User: What surface does this nanobody cover on its target, the PTS system glucoside-specific EIICBA component from Erysipelotrichales?

Target sequence: MLKNIFKMKKIFQIYSPVNGKCVDLKDVNDQMFADKIMGEGVAFKYNGNTIYSPCKGKIVAVASTKHALGIETEDGIEILVHVGLETAEFNGNGFELLVNQNDKVTIGQPLLKIDRDFFETHHTDLITPVVVTSKGLNIEFTNKEEVTIKDVVMMINR

Starting nanobody: QVQLVETGGGLVQPGGSLRLSCTASGFTFSDAFFYWVRQAPGKGLEWLSGISDESGRTSYARSVKGRFTISRDNAKNTLYLQMNSLQPDDTAVYFCVKSRYGVPGFPGREYWGQGTQVTVSS

Here is the predicted structure of the unmutated complex.
Amino acid sequence: MLKNIFKMKKIFQIYSPVNGKCVDLKDVNDQMFADKIMGEGVAFKYNGNTIYSPCKGKIVAVASTKHALGIETEDGIEILVHVGLETAEFNGNGFELLVNQNDKVTIGQPLLKIDRDFFETHHTDLITPVVVTSKGLNIEFTNKEEVTIKDVVMMINR
Amino acid sequence: QVQLVETGGGLVQPGGSLRLSCTASGFTFSDAFFYWVRQAPGKGLEWLSGISDESGRTSYARSVKGRFTISRDNAKNTLYLQMNSLQPDDTAVYFCVKSRYGVPGFPGREYWGQGTQVTVSS
Repeated sequence: MLKNIFKMKKIFQIYSPVNGKCVDLKDVNDQMFADKIMGEGVAFKYNGNTIYSPCKGKIVAVASTKHALGIETEDGIEILVHVGLETAEFNGNGFELLVNQNDKVTIGQPLLKIDRDFFETHHTDLITPVVVTSKGLNIEFTNKEEVTIKDVVMMINR
Repeated sequence: QVQLVETGGGLVQPGGSLRLSCTASGFTFSDAFFYWVRQAPGKGLEWLSGISDESGRTSYARSVKGRFTISRDNAKNTLYLQMNSLQPDDTAVYFCVKSRYGVPGFPGREYWGQGTQVTVSS
């Protein structure tokens, strides 16, 4: 087993969690996301009712109000998926969690179902940021505005 | 055991300044995200500002942007909130909070200080 300083760098691929539009994080109407306090990322506008896993990994954090999930890859990169803005205030109403803390997940696996009619009735913005909360990473972002759950949206290397 | 202790509150005249400190122990300070919140008499909690781990990214609520500055000194395990141009409606108990992601909503991952009173009055 030989380590070499010029061995190939590993690139991690983060997929779209929805079929929809990929938008710049700065355009999210929430200062915590727009100012990138939790990290770099992208956000998604969509009409579907299911959030899919953007990566292979383990569920390491589940919000008590079901609106957000933290996923850690095998290489220790942590991804936060945050569904909608101010959606914690509904105490989990409108969300059906399909995974639990410590579950292993694969790319494109359903994580969460949304009762879109519930949130539209309450005038809730369902824009969904996906942020890389790990530091010290180089991230390339997709140029695609329209994406499916089969599209890579971020490419990450150390 | 995680501990957060706020100091630096007090009485100040309108237009004045205060610097709040939050001294932390029981965890690796440089790895942690923090935010400040306040609670005015008879009101709910209002998030004011957050700061990331050692990368130092910050964010501010519109109500305090330009007047308040969050910062950290990782060598002293201390979080700061510099508050300038204080007005009577800034009167509240101010809390520092250690969080996992810099956002509320993960109750097993948040630790709160005891709070420090700030009173702005003539």

Model: It covers a hydrophobic patch with a charged rim. Numbering sequentially along each chain, the binder's CDR3 places Phe106 against target Ala61, Val62, Ala63 and Ala68, and Tyr101 against Ala61, Leu80 and Thr133. At the rim, binder Glu54, Arg57 and Arg100 form salt bridges with target Lys135, Glu40 and Glu78, respectively. None of these binders has been made or assayed; all structures and binding effects are predictions.

User: With that as the parent sequence, what does D53T/F106L do?

Model: It is predicted to weaken binding. In the parent, CDR2's Asp53 only grazes target Lys135, while Phe106 covers the alanine-rich patch. The new design cannot be placed reliably, so its contacts are unknown, but leucine may cover that patch less well than a flat ring.

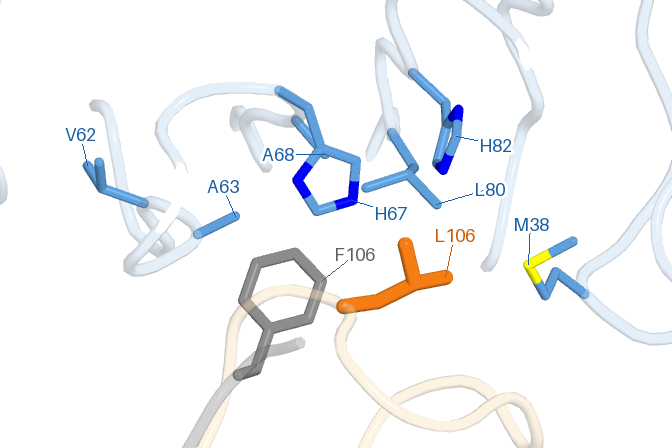
F106L is overlaid on the parent pose near target Val62, Ala63 and Ala68, with the old side chain gray, the new one orange and target residues blue. Only one of the repeated predictions is pictured each time, with dashes for its possible hydrogen bonds; only those that persist from model to model count as bonds in the text.

User: What about R57Y/F106I?

Model: This pair is expected to hurt. Tyrosine cannot keep the salt bridge from CDR2's Arg57 to target Glu40, and isoleucine removes the ring at binder position 106. No dependable structure emerges, and either loss could matter.

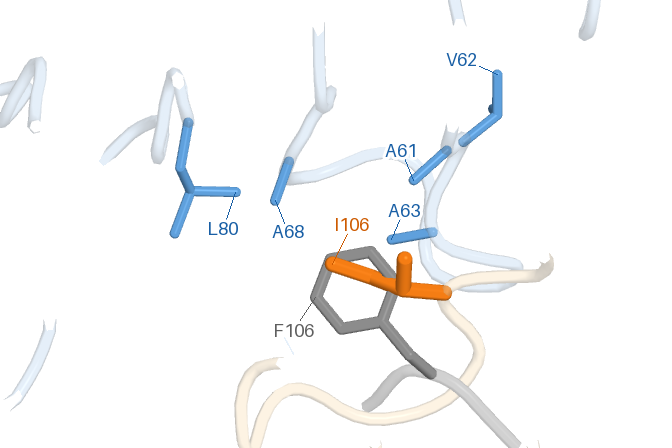
F106I is shown beside target Ala61, Val62, Ala63 and Ala68.

User: And V103I/F106I, both in CDR3?

Model: Binding is predicted to weaken. The parent's Val103 rests against target Met32 and Met38, and where the isoleucines would sit is uncertain. Both mutations preserve hydrophobicity, which suggests that shape matters too.

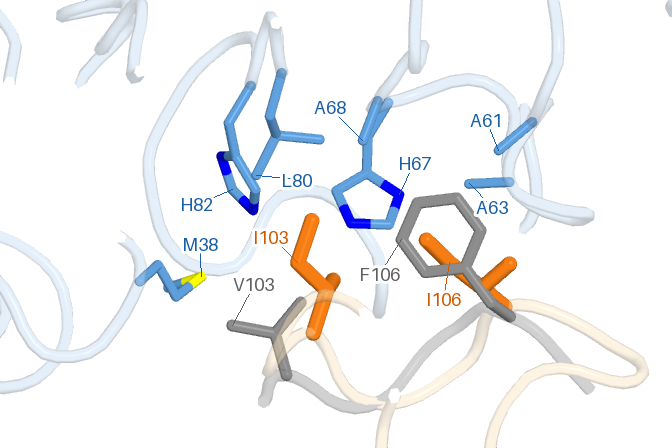
V103I/F106I appears with target Met38, Ala61, Ala63 and Ala68.

User: How does G105L/F106I fare?

Model: It is expected to hurt, and its placement is unresolved. Binder Gly105 hydrogen-bonds to target Ser64 through its backbone. Leucine might disturb that geometry, though its effect cannot be separated from replacing Phe106.

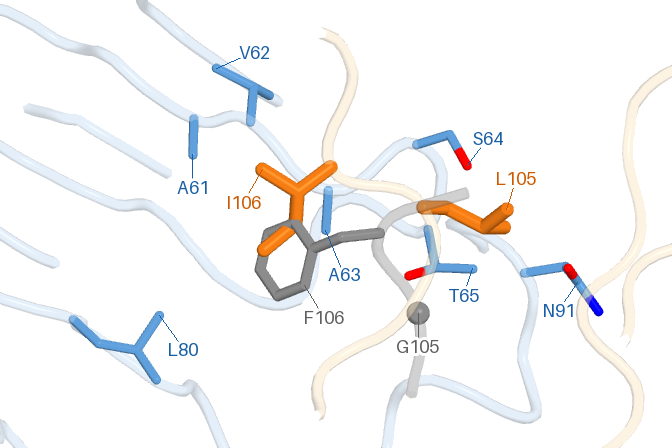
G105L/F106I is shown near target Ala63, Ser64 and Thr65.

User: What happens with D53Q/G108E?

Model: This design is predicted to strengthen binding and becomes the parent sequence. Binder Gln53 packs against target Lys135, which aspartate only brushed, perhaps because glutamine reaches farther. In CDR3, Glu108 grazes target Gln101, where glycine had no consistent contact. Binder Val103 loses its contact with target Met32. Neither mutation can be credited alone.

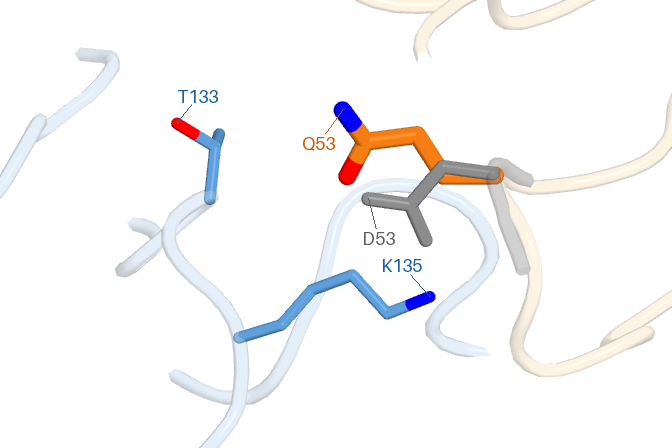
D53Q is shown beside target Thr133 and Lys135.

User: What does G102I/F106Y do to that parent?

Model: It is expected to hurt greatly. In the parent's CDR3, Gly102 lies at the edge of target Met32 and Met38, and Phe106 reaches Leu80 as well as the alanine-rich patch. Isoleucine may crowd the loop, or tyrosine may bury an unpaired hydroxyl, but there is no trustworthy pose to check.

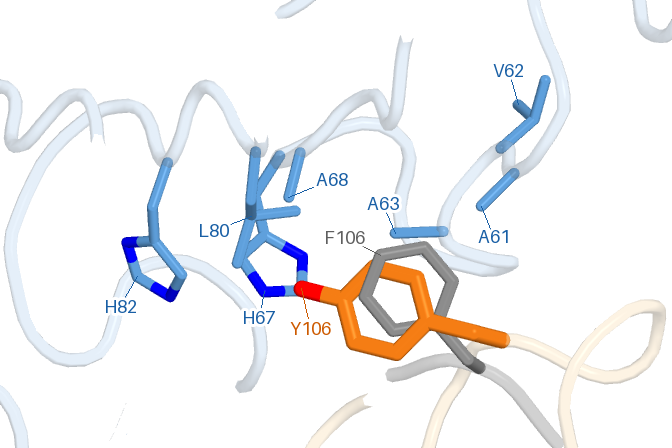
F106Y appears among target Ala61, Ala63, Ala68 and Leu80.

User: And G102P/P107S?

Model: Weaker binding is predicted, with no clear placement. Binder Pro107 normally rests on target Ser64. Removing that proline while adding one at position 102 changes where CDR3 is rigid, which may disfavor its bound shape.

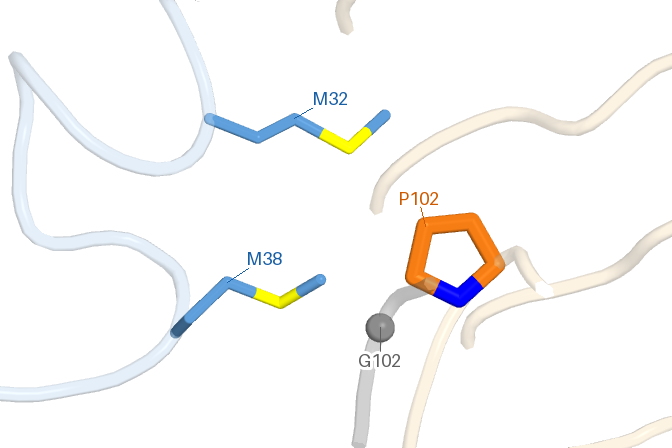
G102P is shown near target Met32 and Met38.

User: What about P104K/P107T?

Model: These mutations are expected to help, and both join the parent sequence. In CDR3, Pro104 hardly reached target His67, whereas Lys104 forms salt bridges with Glu72 and Glu78. Thr107 gives up proline's contact with target Ser64.

The binder also shifts: its Tyr35, Trp47 and Ser59 gain packing against target Met32, Gln31 and Ile37, respectively, while its Arg100 loses the bridge to Glu78 and its Tyr101 leaves Ala61. Lysine's charge plausibly suits this acidic spot, but threonine and the shift may contribute.

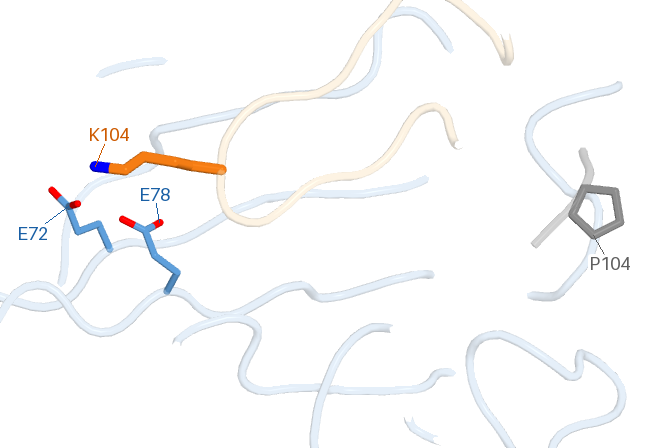
P104K is shown with target Glu72 and Glu78, with the old binder overlaid on the new pose.

User: How does V103I/F106I fare in this background?

Model: It is predicted to weaken binding sharply. Here the backbone of binder Val103 hydrogen-bonds to target Thr133, and Phe106's contacts extend to target Leu69 and Leu80. The new contacts are uncertain, but isoleucine, branched close to the backbone, may be a poor substitute for the ring.

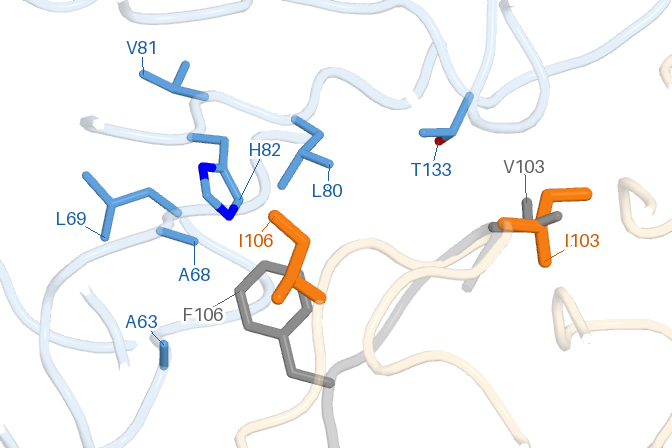
V103I/F106I is overlaid on the parent pose near target Ala68, Leu69, Leu80 and Thr133.

User: What does G102P/K104G do?

Model: A large loss of binding is predicted. Binder Gly104 offers target Glu78 a backbone hydrogen bond in place of lysine's salt bridges, and Pro102 loses glycine's faint contact with Thr133. The pose shifts, bringing binder Phe33 onto target Ile37 and the backbone of binder Tyr60 to Gln31. These gains apparently cannot offset the lost charge, the altered loop flexibility or both.

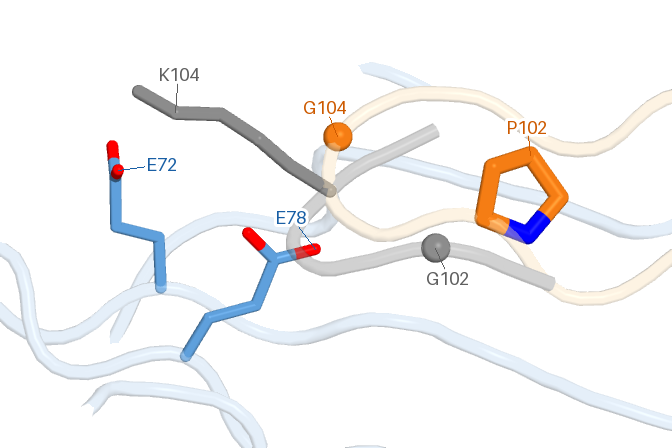
G102P/K104G appears with target Glu72 and Glu78.

User: And R57N/S99R?

Model: This is expected to hurt badly, and no reliable complex emerges. Binder Arg57 lies along target Lys36 and Ile37 and hydrogen-bonds to the Lys36 backbone, which asparagine may be too short to do. In CDR3, Ser99 just brushes target Met38, where a bulky, charged arginine may fit poorly.

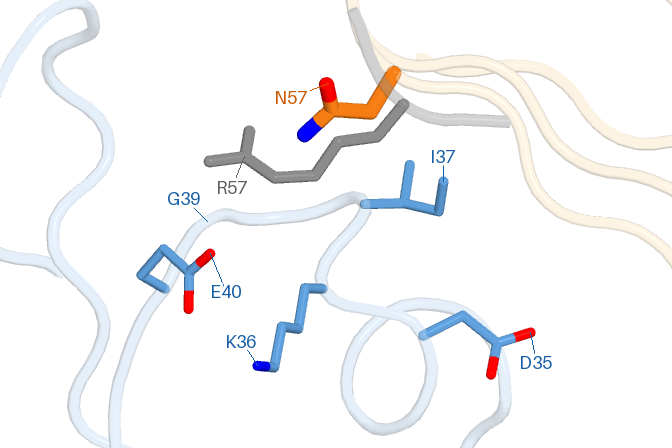
R57N is shown beside target Lys36, Ile37 and Glu40.

User: What about G102P/G105L?

Model: Binding is predicted to be much weaker. Binder Gly102 and Gly105 only skim target Thr133 and Ala61, so their contacts do not explain it, and the new arrangement is unresolved. The loop may need glycine's small size or backbone freedom.

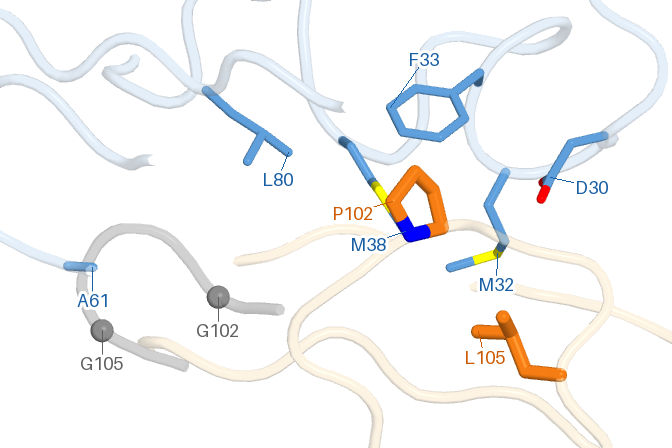
G102P/G105L is overlaid on the parent pose near target Met32, Met38, Ala61 and Leu80.

User: How about S59R/V103Q?

Model: The pair is expected to hurt considerably. CDR2's Ser59 hydrogen-bonds to target Asp35 and fits against Ile37, so arginine may be too large despite its complementary charge. Glutamine might also disturb the backbone bond from binder position 103 to target Thr133. Without a credible pose, both ideas remain tentative.

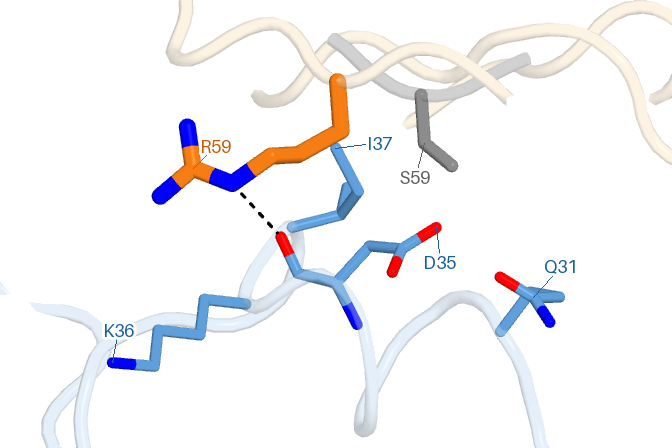
S59R appears with target Gln31, Asp35, Lys36 and Ile37.

User: What happens with F33V/E54D?

Model: Binding is predicted to strengthen, making this the parent sequence. In CDR1, Val33 keeps phenylalanine's contact with target Met38 but not Thr133. In CDR2, Asp54 still lies against target Lys135, without the salt bridge.

Elsewhere, binder Ser59 and the Tyr60 backbone gain hydrogen bonds to target Gln31, and binder Tyr101 gains Ala68, while Phe106 loses Ala68, Leu69 and Leu80. The smaller side chains may let the binder settle differently, though the contacts alone do not explain the gain.

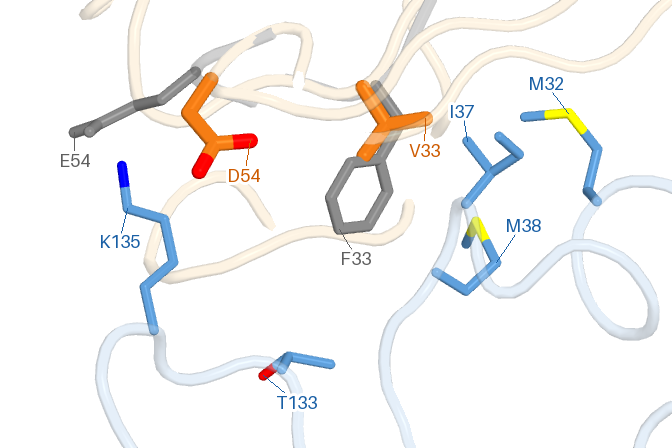
F33V/E54D is shown with target Met38, Thr133 and Lys135.

User: And D54Y/R57E?

Model: It is expected to hurt. Binder Tyr54 stays against target Lys135, but Glu57 loses arginine's packing on Lys36 and Ile37 and its salt bridge to Glu40. Although arginine sits near the like-charged Lys36, an acid may be less welcome near target Asp35 and Glu40. Added contacts from binder Gln53 and Phe106 apparently do not compensate.

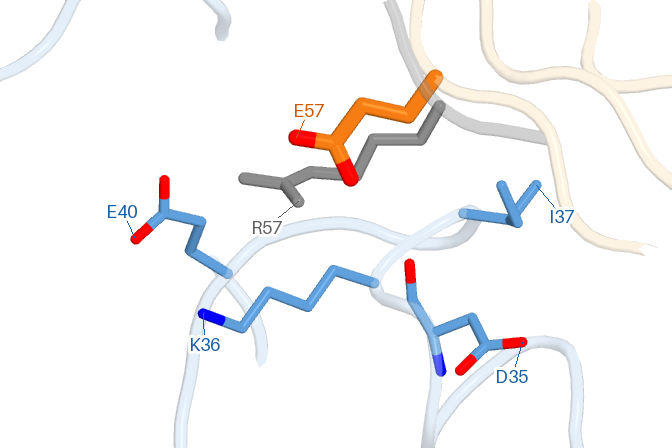
R57E is shown beside target Asp35, Lys36, Ile37 and Glu40.

User: What does V33F/F106I do?

Model: It is predicted to weaken binding substantially. Binder Phe33 adds target Met32 and Ile37 to its Met38 contact, and Ile106 trades Val62 for Ala68 and Leu69. The pose shifts: binder Asp54 gains a salt bridge to target Lys135, but Trp47 and Arg57 lose their packing on Met32 and Lys36. Touching more residues at the mutated sites need not mean a better overall fit.

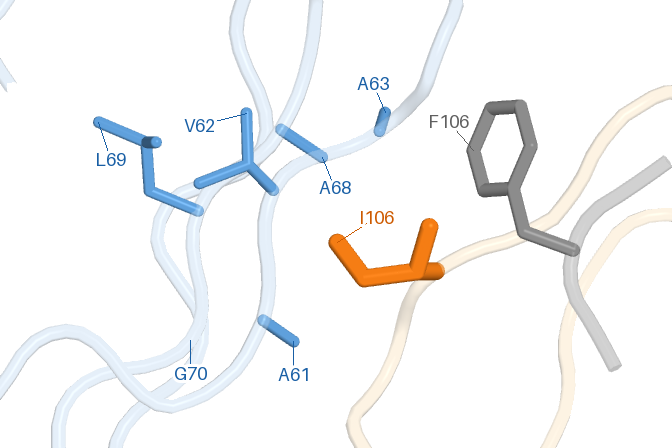
F106I appears near target Ala61, Ala63, Ala68 and Leu69, with the old binder overlaid on the new pose.

User: What about Y101Q/G102S?

Model: This design is expected to hurt a great deal. Binder Tyr101 packs among target Met38, His67, Ala68 and His82 and hydrogen-bonds to both histidines. Glutamine retains only packing on Met38 and His82, while Ser102 grazes Met38 instead of glycine's Thr133. Losing the ring and hydroxyl is a likely cause, though replacing glycine may also cost something.

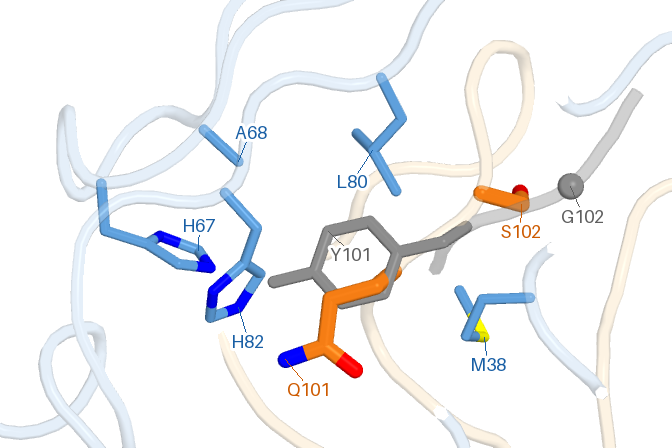
Y101Q/G102S is shown among target Met38, His67, Ala68 and His82.

User: And V33Y/R57G?

Model: Much weaker binding is predicted. Binder Tyr33 touches target Met38, as valine does, but Gly57 scarcely reaches Ile37 and loses arginine's contacts with Lys36 and Glu40. That loss, perhaps with the added bulk at position 33, seems to outweigh binder Phe106 regaining target Leu69 and Leu80.

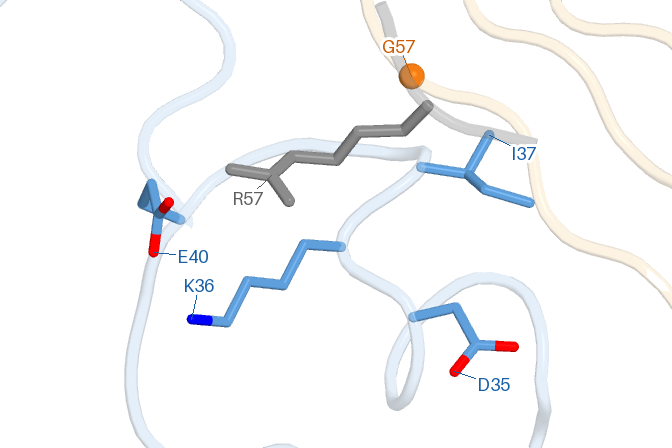
R57G appears with target Asp35, Lys36, Ile37 and Glu40.

User: Which design is best overall?

Model: The one carrying F33V/D53Q/E54D/P104K/P107T/G108E. It is predicted to bind far better than the starting nanobody, and its interface is modelled with confidence.

Final sequence: QVQLVETGGGLVQPGGSLRLSCTASGFTFSDAVFYWVRQAPGKGLEWLSGISQDSGRTSYARSVKGRFTISRDNAKNTLYLQMNSLQPDDTAVYFCVKSRYGVKGFTEREYWGQGTQVTVSS

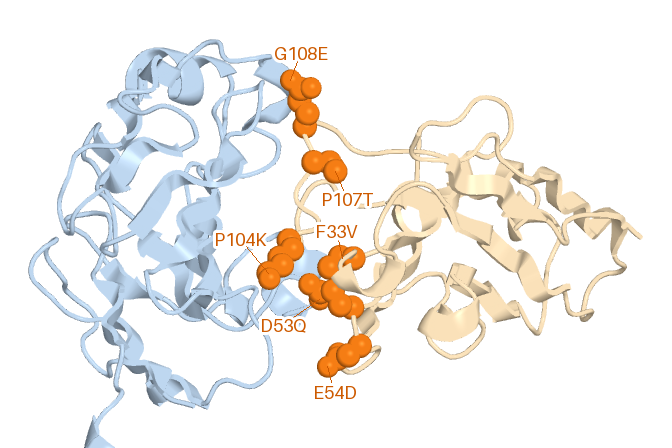
The whole final complex shows the target in pale blue and the binder in pale orange, with side chains that differ from the start as orange spheres.

User: What does this target want from a binder?

Model: The predictions favor an aromatic core in CDR3: Phe106 over target Ala61, Val62 and Ala63, and Tyr101 against Met38 and Ala68, hydrogen-bonding to His67 and His82. They also favor lysine at binder position 104 beside target Glu78, although the final model shows packing there rather than a salt bridge.

In CDR2, they favor a long, positive Arg57 reaching across target Lys36 and Ile37 to Glu40, and a small, polar Ser59 bonding to Gln31 and Asp35. Binder Tyr35 and framework Trp47 cover target Met32, while the compact Val33 and Asp54, favored as a pair, meet Met38 and Lys135.

The predictions argue against replacing binder Phe106, even with another hydrophobic residue, giving up Arg57 or Tyr101, or substituting the loop's Gly102 and Gly105. Because every design changes two positions at once, these preferences are inferences, firmest where they recur with different partner mutations, as at Phe106, Arg57 and Gly102.